Reading the interface of a minibinder against a BLUF domain protein

The starting design is a helical minibinder of 91 residues, modelled with its third and fourth helices lying against a BLUF domain-containing protein from Alphaproteobacteria.

Target sequence: MIDGSHPQSLLYVSHSCLVRPRDDLEIARIIEVSRERNRALDVTGALIATYRFFAQILEGPDAALDELMASIARDWRHREVTVVRREALSARRFDGWSMAYSGAAGYVDRDIAPLFTRSGLGSLPDTDRLIRLLREFVRSPL

Starting design: SRERTARLADELARLANQARLNLEDVERIFRVVQELVRVMGGSATEVLREIYRDLRELVEAFRRDPALLEQYKAPSKIFVFYVRETLREQQ

Here is the predicted structure of the unmutated complex.
């Protein structure tokens, strides 16, 4: 049993302000900065970047997640940042932080788009599916 | 059948998870995807059929430009995910 280790889990979605594929170098910059920062903050998780949206799950200390979300809220690459779920976990679901998906797939957009519409404080039906999708990519390296 | 679908999805997952892919691997991936769509028949969702069409286009593009070899992994993993979701929902 991991003593004193109760990471917070936060899932957010946002509209991407990038014009892709032209801005694909910005995706590479996000990955580079995120790997170093998240490691330093003891944050794990995964990022999805479609042409239309970002979706990210972050796991770590409350203060670290607050710092990251403040930074994301100021970031020009995001608009309409919407926290879909925030909860305490008994154990982490991700071993590190990585880019889970980057691409144009419309079928991924269909899982993300409904999450911008709030339905209350609990989880939305599609929230659990998106988390399982994020885990599938991290579990199976690209 | 449900069991055959699960076995084919597992085979696709193993192929898509290989550290390196060669031409033979890409052809096997596509053949497994074709069989999955055929076996699932009417159970294949619109999303699965969209991913199948994307994979077909990627195979055709790869034959013209082998530099595109790595583009099959992500769609294959998404395909496996949605097959497994379909099976889970058919409780």
């Amino acid at each position: 049993m991991i003593d004193g280790s109760h990471p917070q889990s936060l899932l957010y979605v946002s509209h991407s302000c990038l014009v892709r594929p032209r801005d694909d170098l910005e995706i590479a910059r996000i990955i580079e900065v995120s790997r170093e920062r998240n490691r330093a903050l003891d944050v794990t998780g995964a990022l999805i970047a479609t042409y239309r949206f970002f979706a990210q799950i972050l796991e770590g200390p409350d203060a670290a997640l607050d710092e990251l979300m403040a930074s994301i809220a100021r970031d020009w690459r995001h608009r309409e940042v919407t926290v879909v779920r925030r909860e305490a976990l008994s154990a982490r679901r991700f071993d590190g932080w990585s880019m889970a998906y980057s691409g144009a797939a419309g079928y991924v957009d269909r899982d993300i788009a409904p999450l911008f519409t709030r339905s209350g404080l609990g989880s939305l039906p599609d929230t659990d599916r998106l988390i399982r999708l994020l885990r599938e990519f991290v579990r199976s390296p690209l | 059948s449900r069991e055959r679908t699960a076995r084919l999805a597992d085979e696709l997952a193993r192929l898509a998870n290989q550290a390196r892919l060669n031409l033979e691997d890409v052809e096997r991936i596509f053949r497994v995807v074709q069989e999955l769509v055929r076996v699932m028949g009417g159970s294949a969702t619109e999303v699965l059929r969209e991913i199948y069409r994307d994979l077909r286009e990627l195979v055709e593009a790869f034959r013209r430009d082998p530099a595109l070899l790595e583009q099959y992994k992500a769609p294959s993993k998404i395909f496996v995910f949605y097959v497994r979701e379909t099976l889970r929902e058919q409780q």

The binder's helix 3 gathers around target Tyr107, while helix 4 runs past target Tyr101, Asp111 and the helical stretch from Arg129 to Phe137. All structures and binding effects here are computed, and experiments might show otherwise. Each mutant is made from, and compared with, the best design so far, called the template. Edits are always to the binder.

Does binding survive Tyr82Lys intact? No, it is predicted to weaken greatly. In helix 4, Tyr82 hydrogen-bonds to target Asp111 and rests against Arg129. Lysine might seem a good partner for an aspartate, but the mutant cannot be placed reliably, perhaps because it loses the ring and brings a positive charge near the arginine.

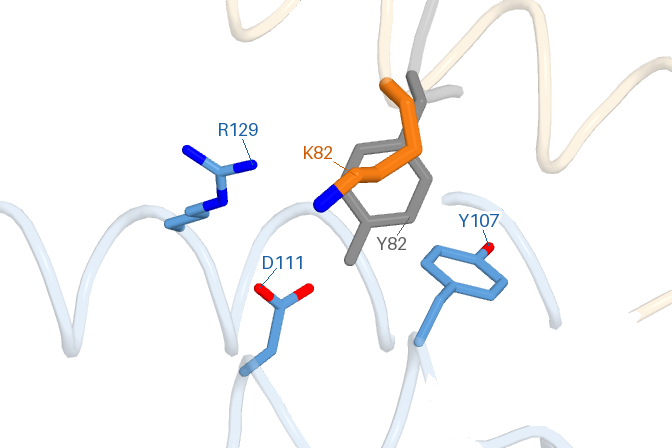
Tyr82Lys beside target Tyr107, Asp111 and Arg129, with the old side chain gray, the new one orange and target residues blue. Throughout, dashed lines are the polar contacts of just the one model drawn; the text counts only contacts that most of the models share.

What does Asp54Met do to affinity? Predicted affinity decreases. Asp54, in helix 3, hydrogen-bonds to target Tyr107. Methionine is longer, uncharged and a poor hydrogen-bond partner, and with it the model finds no dependable way to seat the binder.

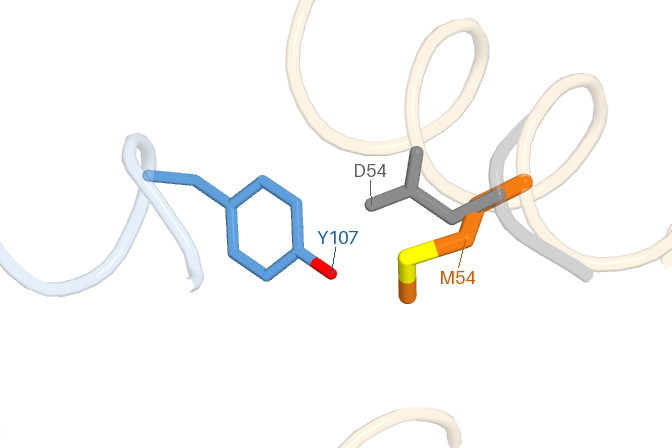
Asp54Met near target Tyr107, with the mutant laid onto the template's pose.

Does Ile51Phe help or hurt? It hurts, by prediction. Ile51 in helix 3 lies against target Tyr107, whereas phenylalanine makes no lasting contact. Binder Glu50 and Asp54 also lose hold of that tyrosine, suggesting that the larger ring disrupts the fit around it.

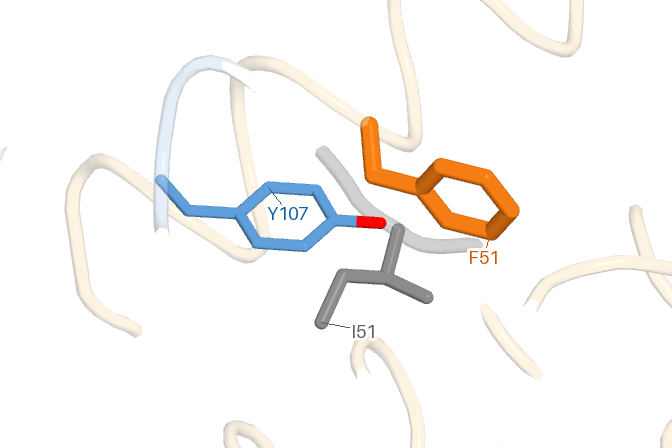
Ile51Phe near target Tyr107.

Compared with the template, does the Asn17His mutant bind more tightly? Yes, modelled binding improves. Neither residue at this helix 1 position touches the target consistently. Elsewhere, binder Phe81 gains contact with target Glu136 and binder Val47 leaves Tyr107, but the contacts offer no clear explanation. His17 joins the template.

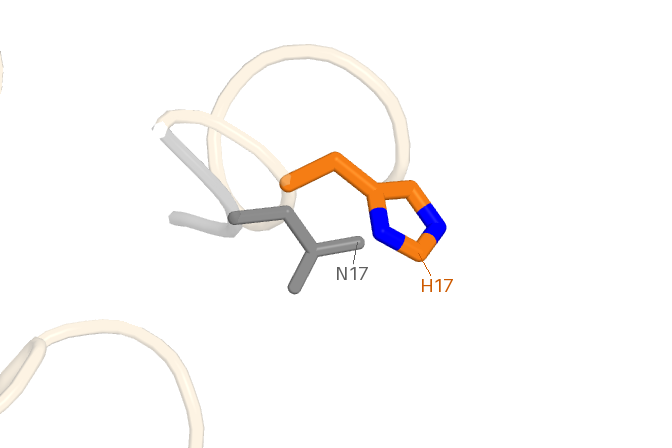
Asn17His, with the old binder laid onto the new pose and no target residue close enough to draw.

Is binding impaired by Lys77Ile? Not at all; it is predicted to strengthen. In the template, Lys77 of helix 4 hydrogen-bonds to the backbone of target Glu136 and touches Phe137. Isoleucine gives up the bond but nestles against both residues, plausibly suiting the aromatic surface better. The binder also repositions, so that His17 now bonds to the Glu136 backbone and meets Phe137 and Pro141. Ile77 is carried forward.

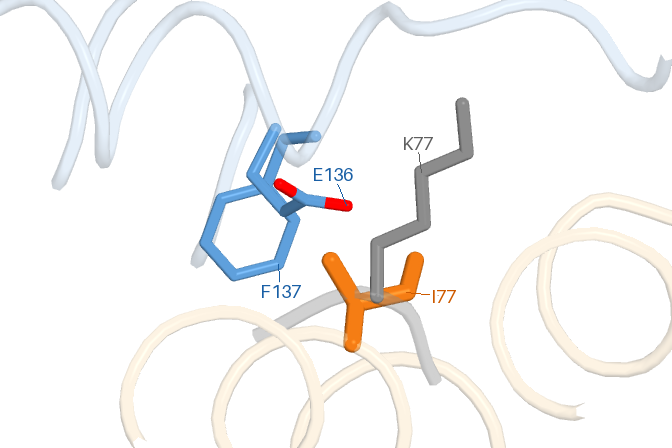
Lys77Ile beside target Glu136 and Phe137.

Would the binder bind better or worse after Arg2Ile, Ile51Val and Ala74Ser together? Worse, the prediction says. Position 2 in helix 1 stays clear of the target, and Val51 still meets target Tyr107. In helix 4, Ala74 rested on target Tyr101, but Ser74 only grazes Phe137 and Leu142. The binder moves and His17 loses its contacts, though this mutant cannot show which edit is responsible.

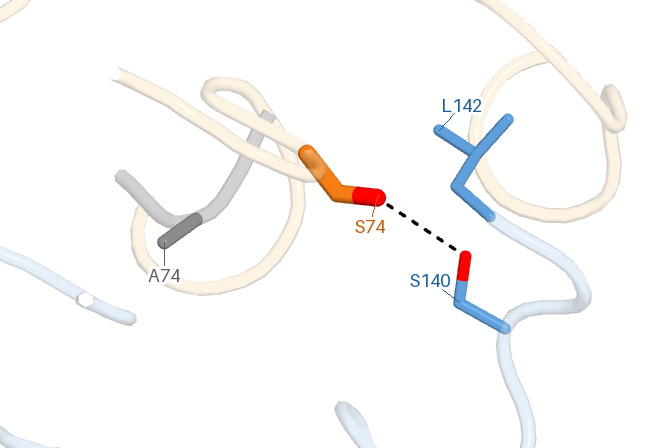
Ala74Ser near target Ser140 and Leu142, with the old binder laid onto the new pose.

Does binding come through Asp54His intact? No, modelled binding weakens. Asp54 only brushes target Tyr107 in this template, while histidine forms a hydrogen bond to it. However, binder Val47 loses Tyr107 and His17 loses target Pro141. One added bond need not improve the whole interface.

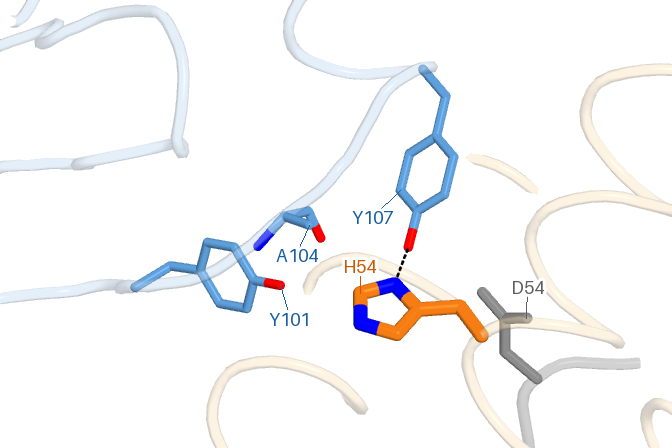
Asp54His with target Tyr101, Ala104 and Tyr107.

How does Ile51Val alone affect affinity? Predicted affinity falls sharply. Valine still touches target Tyr107, but the binder settles differently, and His17 parts from target Glu136, Phe137 and Pro141. Isoleucine's one extra carbon may help set the angle at which the whole binder sits.

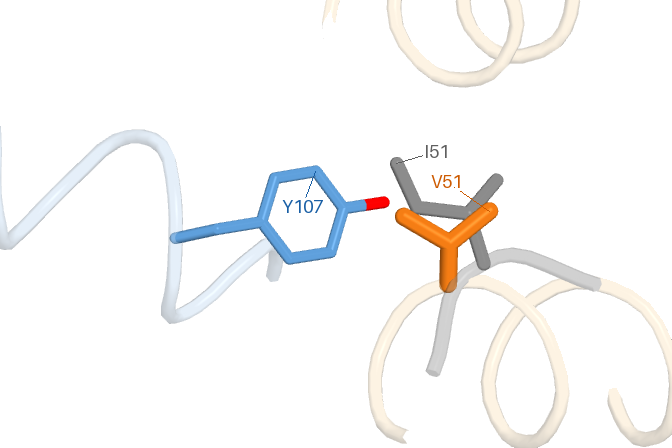
Ile51Val beside target Tyr107.

Do Gln18Glu, Ala74Ser and Pro75Val together help or hurt? They help, according to the model. Ser74 keeps alanine's contact with target Tyr101 and adds a hydrogen bond to the backbone of Ala100. Next to it, Val75 skims Tyr101 and Tyr107, where proline skimmed only the latter. Glu18, in a loop, comes just within reach of the oppositely charged target Arg139. No edit can be credited alone, and all three enter the template.

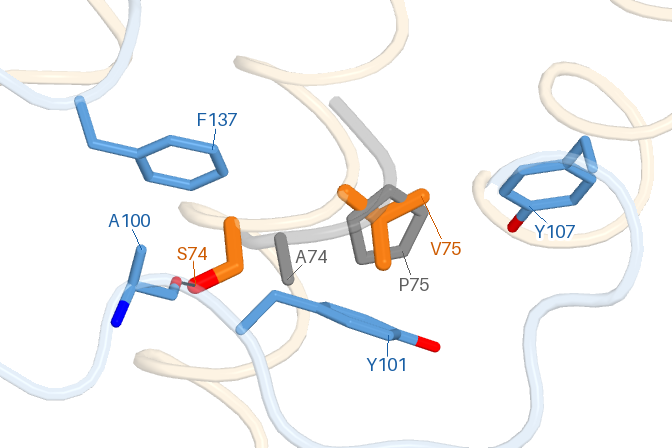
Ala74Ser and Pro75Val with target Ala100, Tyr101, Tyr107 and Phe137.

Against this new template, does Ile51Val improve binding? No, predicted binding declines steeply. Valine again keeps its contact with target Tyr107, and again the binder shifts, pulling His17 away from target Glu136, Phe137 and Arg139. The repeat supports the idea that position 51 influences contacts well beyond its own.

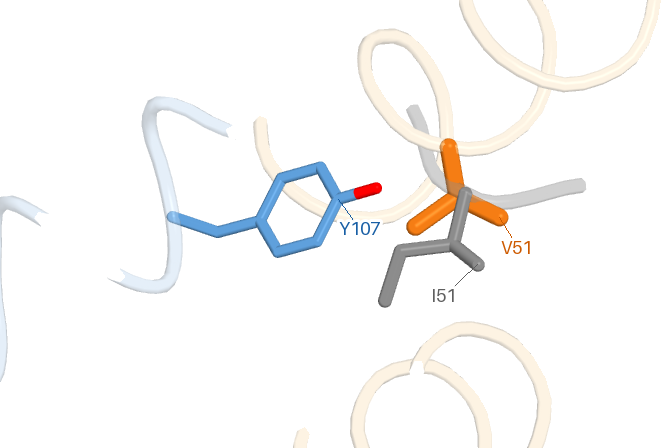
Ile51Val next to target Tyr107.

Is binding impaired by Glu85Tyr? Yes, severely in the model. Glu85 in helix 4 forms salt bridges with target Arg129 and Arg132. A bulky, neutral tyrosine cannot supply that charge pairing, which probably explains why the mutant has no trustworthy placement.

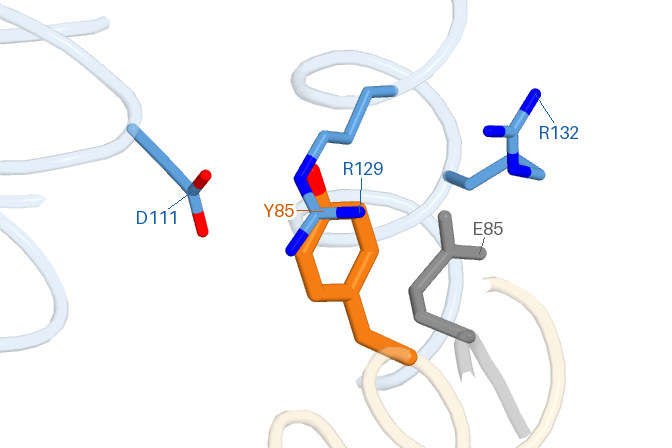
Glu85Tyr with target Asp111, Arg129 and Arg132, the mutant laid onto the template's pose.

Would binding be better or worse after Gln90Leu? It is expected to be much worse. Position 90, at the end of helix 4, has no lasting contact with the target as either residue, so the contacts leave this loss unexplained.

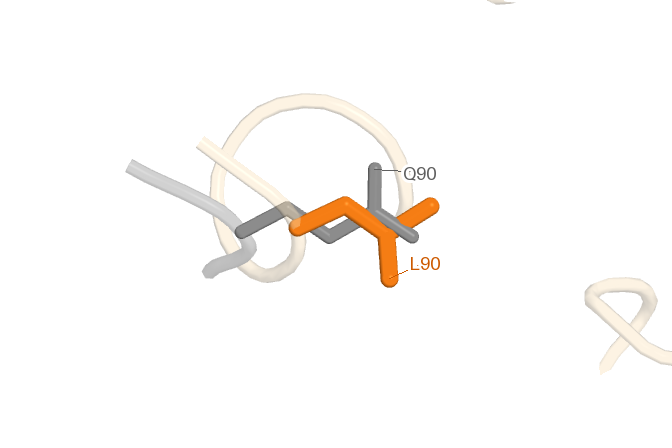
Gln90Leu, with no target residue close enough to draw.

Does binding survive Ile51Leu, Phe81Trp and Arg88Lys intact? No, it is predicted to weaken a great deal. Leu51 still meets target Tyr107. In helix 4, Trp81 keeps phenylalanine's contacts with target Arg129, Arg132, Leu133 and Glu136, and adds Asp111. Lys88 stops resting on Arg132 but keeps a positive charge near it. Such similar contacts reveal neither the cause nor the edit behind it.

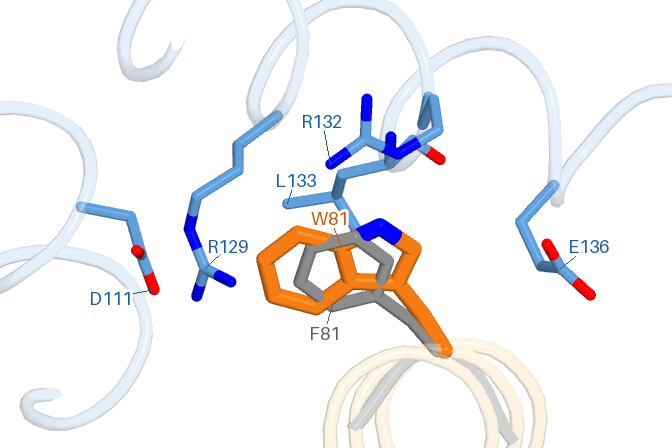
Phe81Trp among target Asp111, Arg129, Arg132, Leu133 and Glu136.

What is the effect of Phe81Gln on affinity? Computed affinity drops heavily, and the binder's position becomes uncertain. Phe81 covers target Leu133 and lies along Arg129, Arg132 and Glu136. These charged residues have hydrocarbon stems, so the patch likely suits a flat, nonpolar ring better than a polar amide.

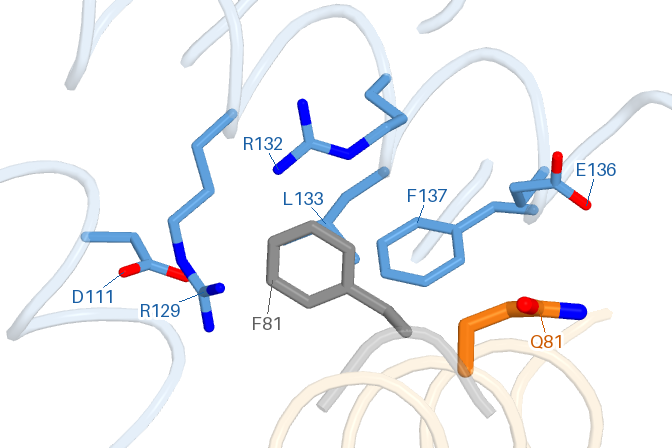
Phe81Gln among target Asp111, Arg129, Arg132, Leu133, Glu136 and Phe137.

Does Asp54Phe help or hurt? It hurts badly in the prediction. Aspartate's hydrogen bond to target Tyr107 disappears, and phenylalanine finds no stable contact. Binder His17 also loses target Glu136 and Phe137. Methionine, histidine and phenylalanine are all larger than aspartate and lack its negative charge, so either property could matter.

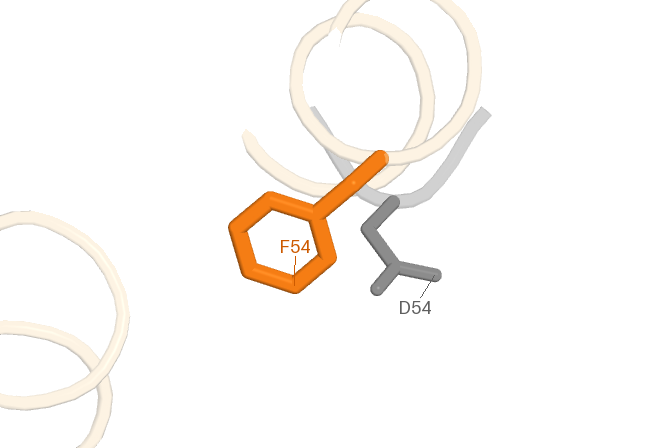
Asp54Phe, with the old binder laid onto the new pose and no target residue close enough to draw.

Compared with the template, does Val47Glu improve binding? No, predicted binding is about on a par. Glutamate at this helix 3 position keeps valine's contact with target Tyr107 and adds a salt bridge to Arg110. That may be worth little because binder Glu50 already pairs with the same arginine. The template keeps Val47.

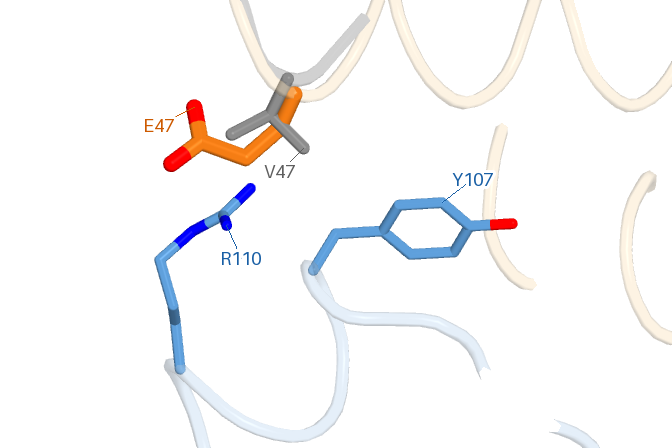
Val47Glu beside target Tyr107 and Arg110.

Is binding impaired by His17Asn? Yes, greatly, the model predicts. His17 hydrogen-bonds to the backbone of target Glu136 and leans on Phe137 and Arg139, whereas the original asparagine only grazes Arg139 and Pro141. Histidine had no steady contact when introduced, but in this pose its ring appears to provide both reach and a packing surface.

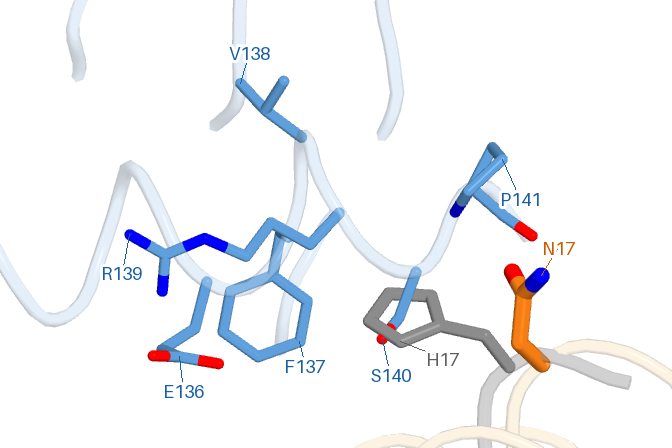
His17Asn with target residues Glu136 through Pro141.

The best design overall carries Asn17His, Gln18Glu, Ala74Ser, Pro75Val and Lys77Ile. It is predicted to bind far better than the starting design, with a confidently modelled interface.

Final design: SRERTARLADELARLAHEARLNLEDVERIFRVVQELVRVMGGSATEVLREIYRDLRELVEAFRRDPALLEQYKSVSIIFVFYVRETLREQQ

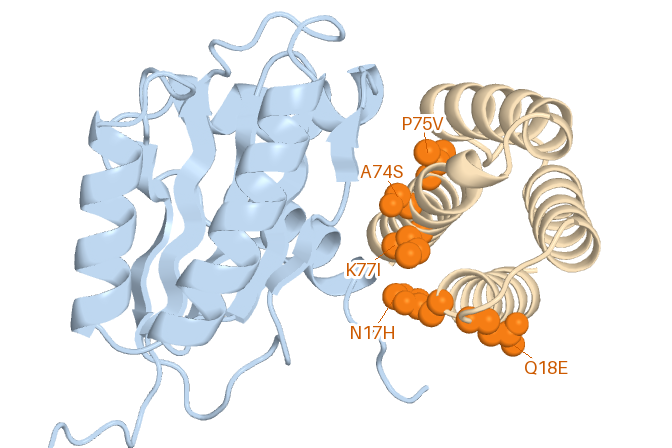
The final complex, with the target pale blue, the binder pale orange and side chains that differ from the start as orange spheres.

Around target Tyr107, the predictions favor a close fit, with isoleucine at binder position 51 and a short, acidic aspartate at 54. Position 47 accepts valine or glutamate. Binder Tyr82 supplies hydrogen bonds to target Asp111 and the Tyr107 backbone, while Ile78 lies against target Tyr101, Tyr107, Val108 and Phe137.

Along the target helix from Arg129 to Phe137, they favor phenylalanine at binder position 81, glutamate at 85 facing the two arginines, and a nonpolar isoleucine at 77, with histidine at 17 reaching the Glu136 backbone. Glu18, Ser74 and Val75 are favored as a group.

The predictions argue against shrinking or enlarging position 51, placing larger neutral residues at 54, replacing the rings at 81 and 82 with flexible polar chains, and removing the charge at 85. They also favor keeping Gln90 over leucine despite its lack of contacts, and judging any new hydrogen bond or salt bridge by how the whole binder then sits.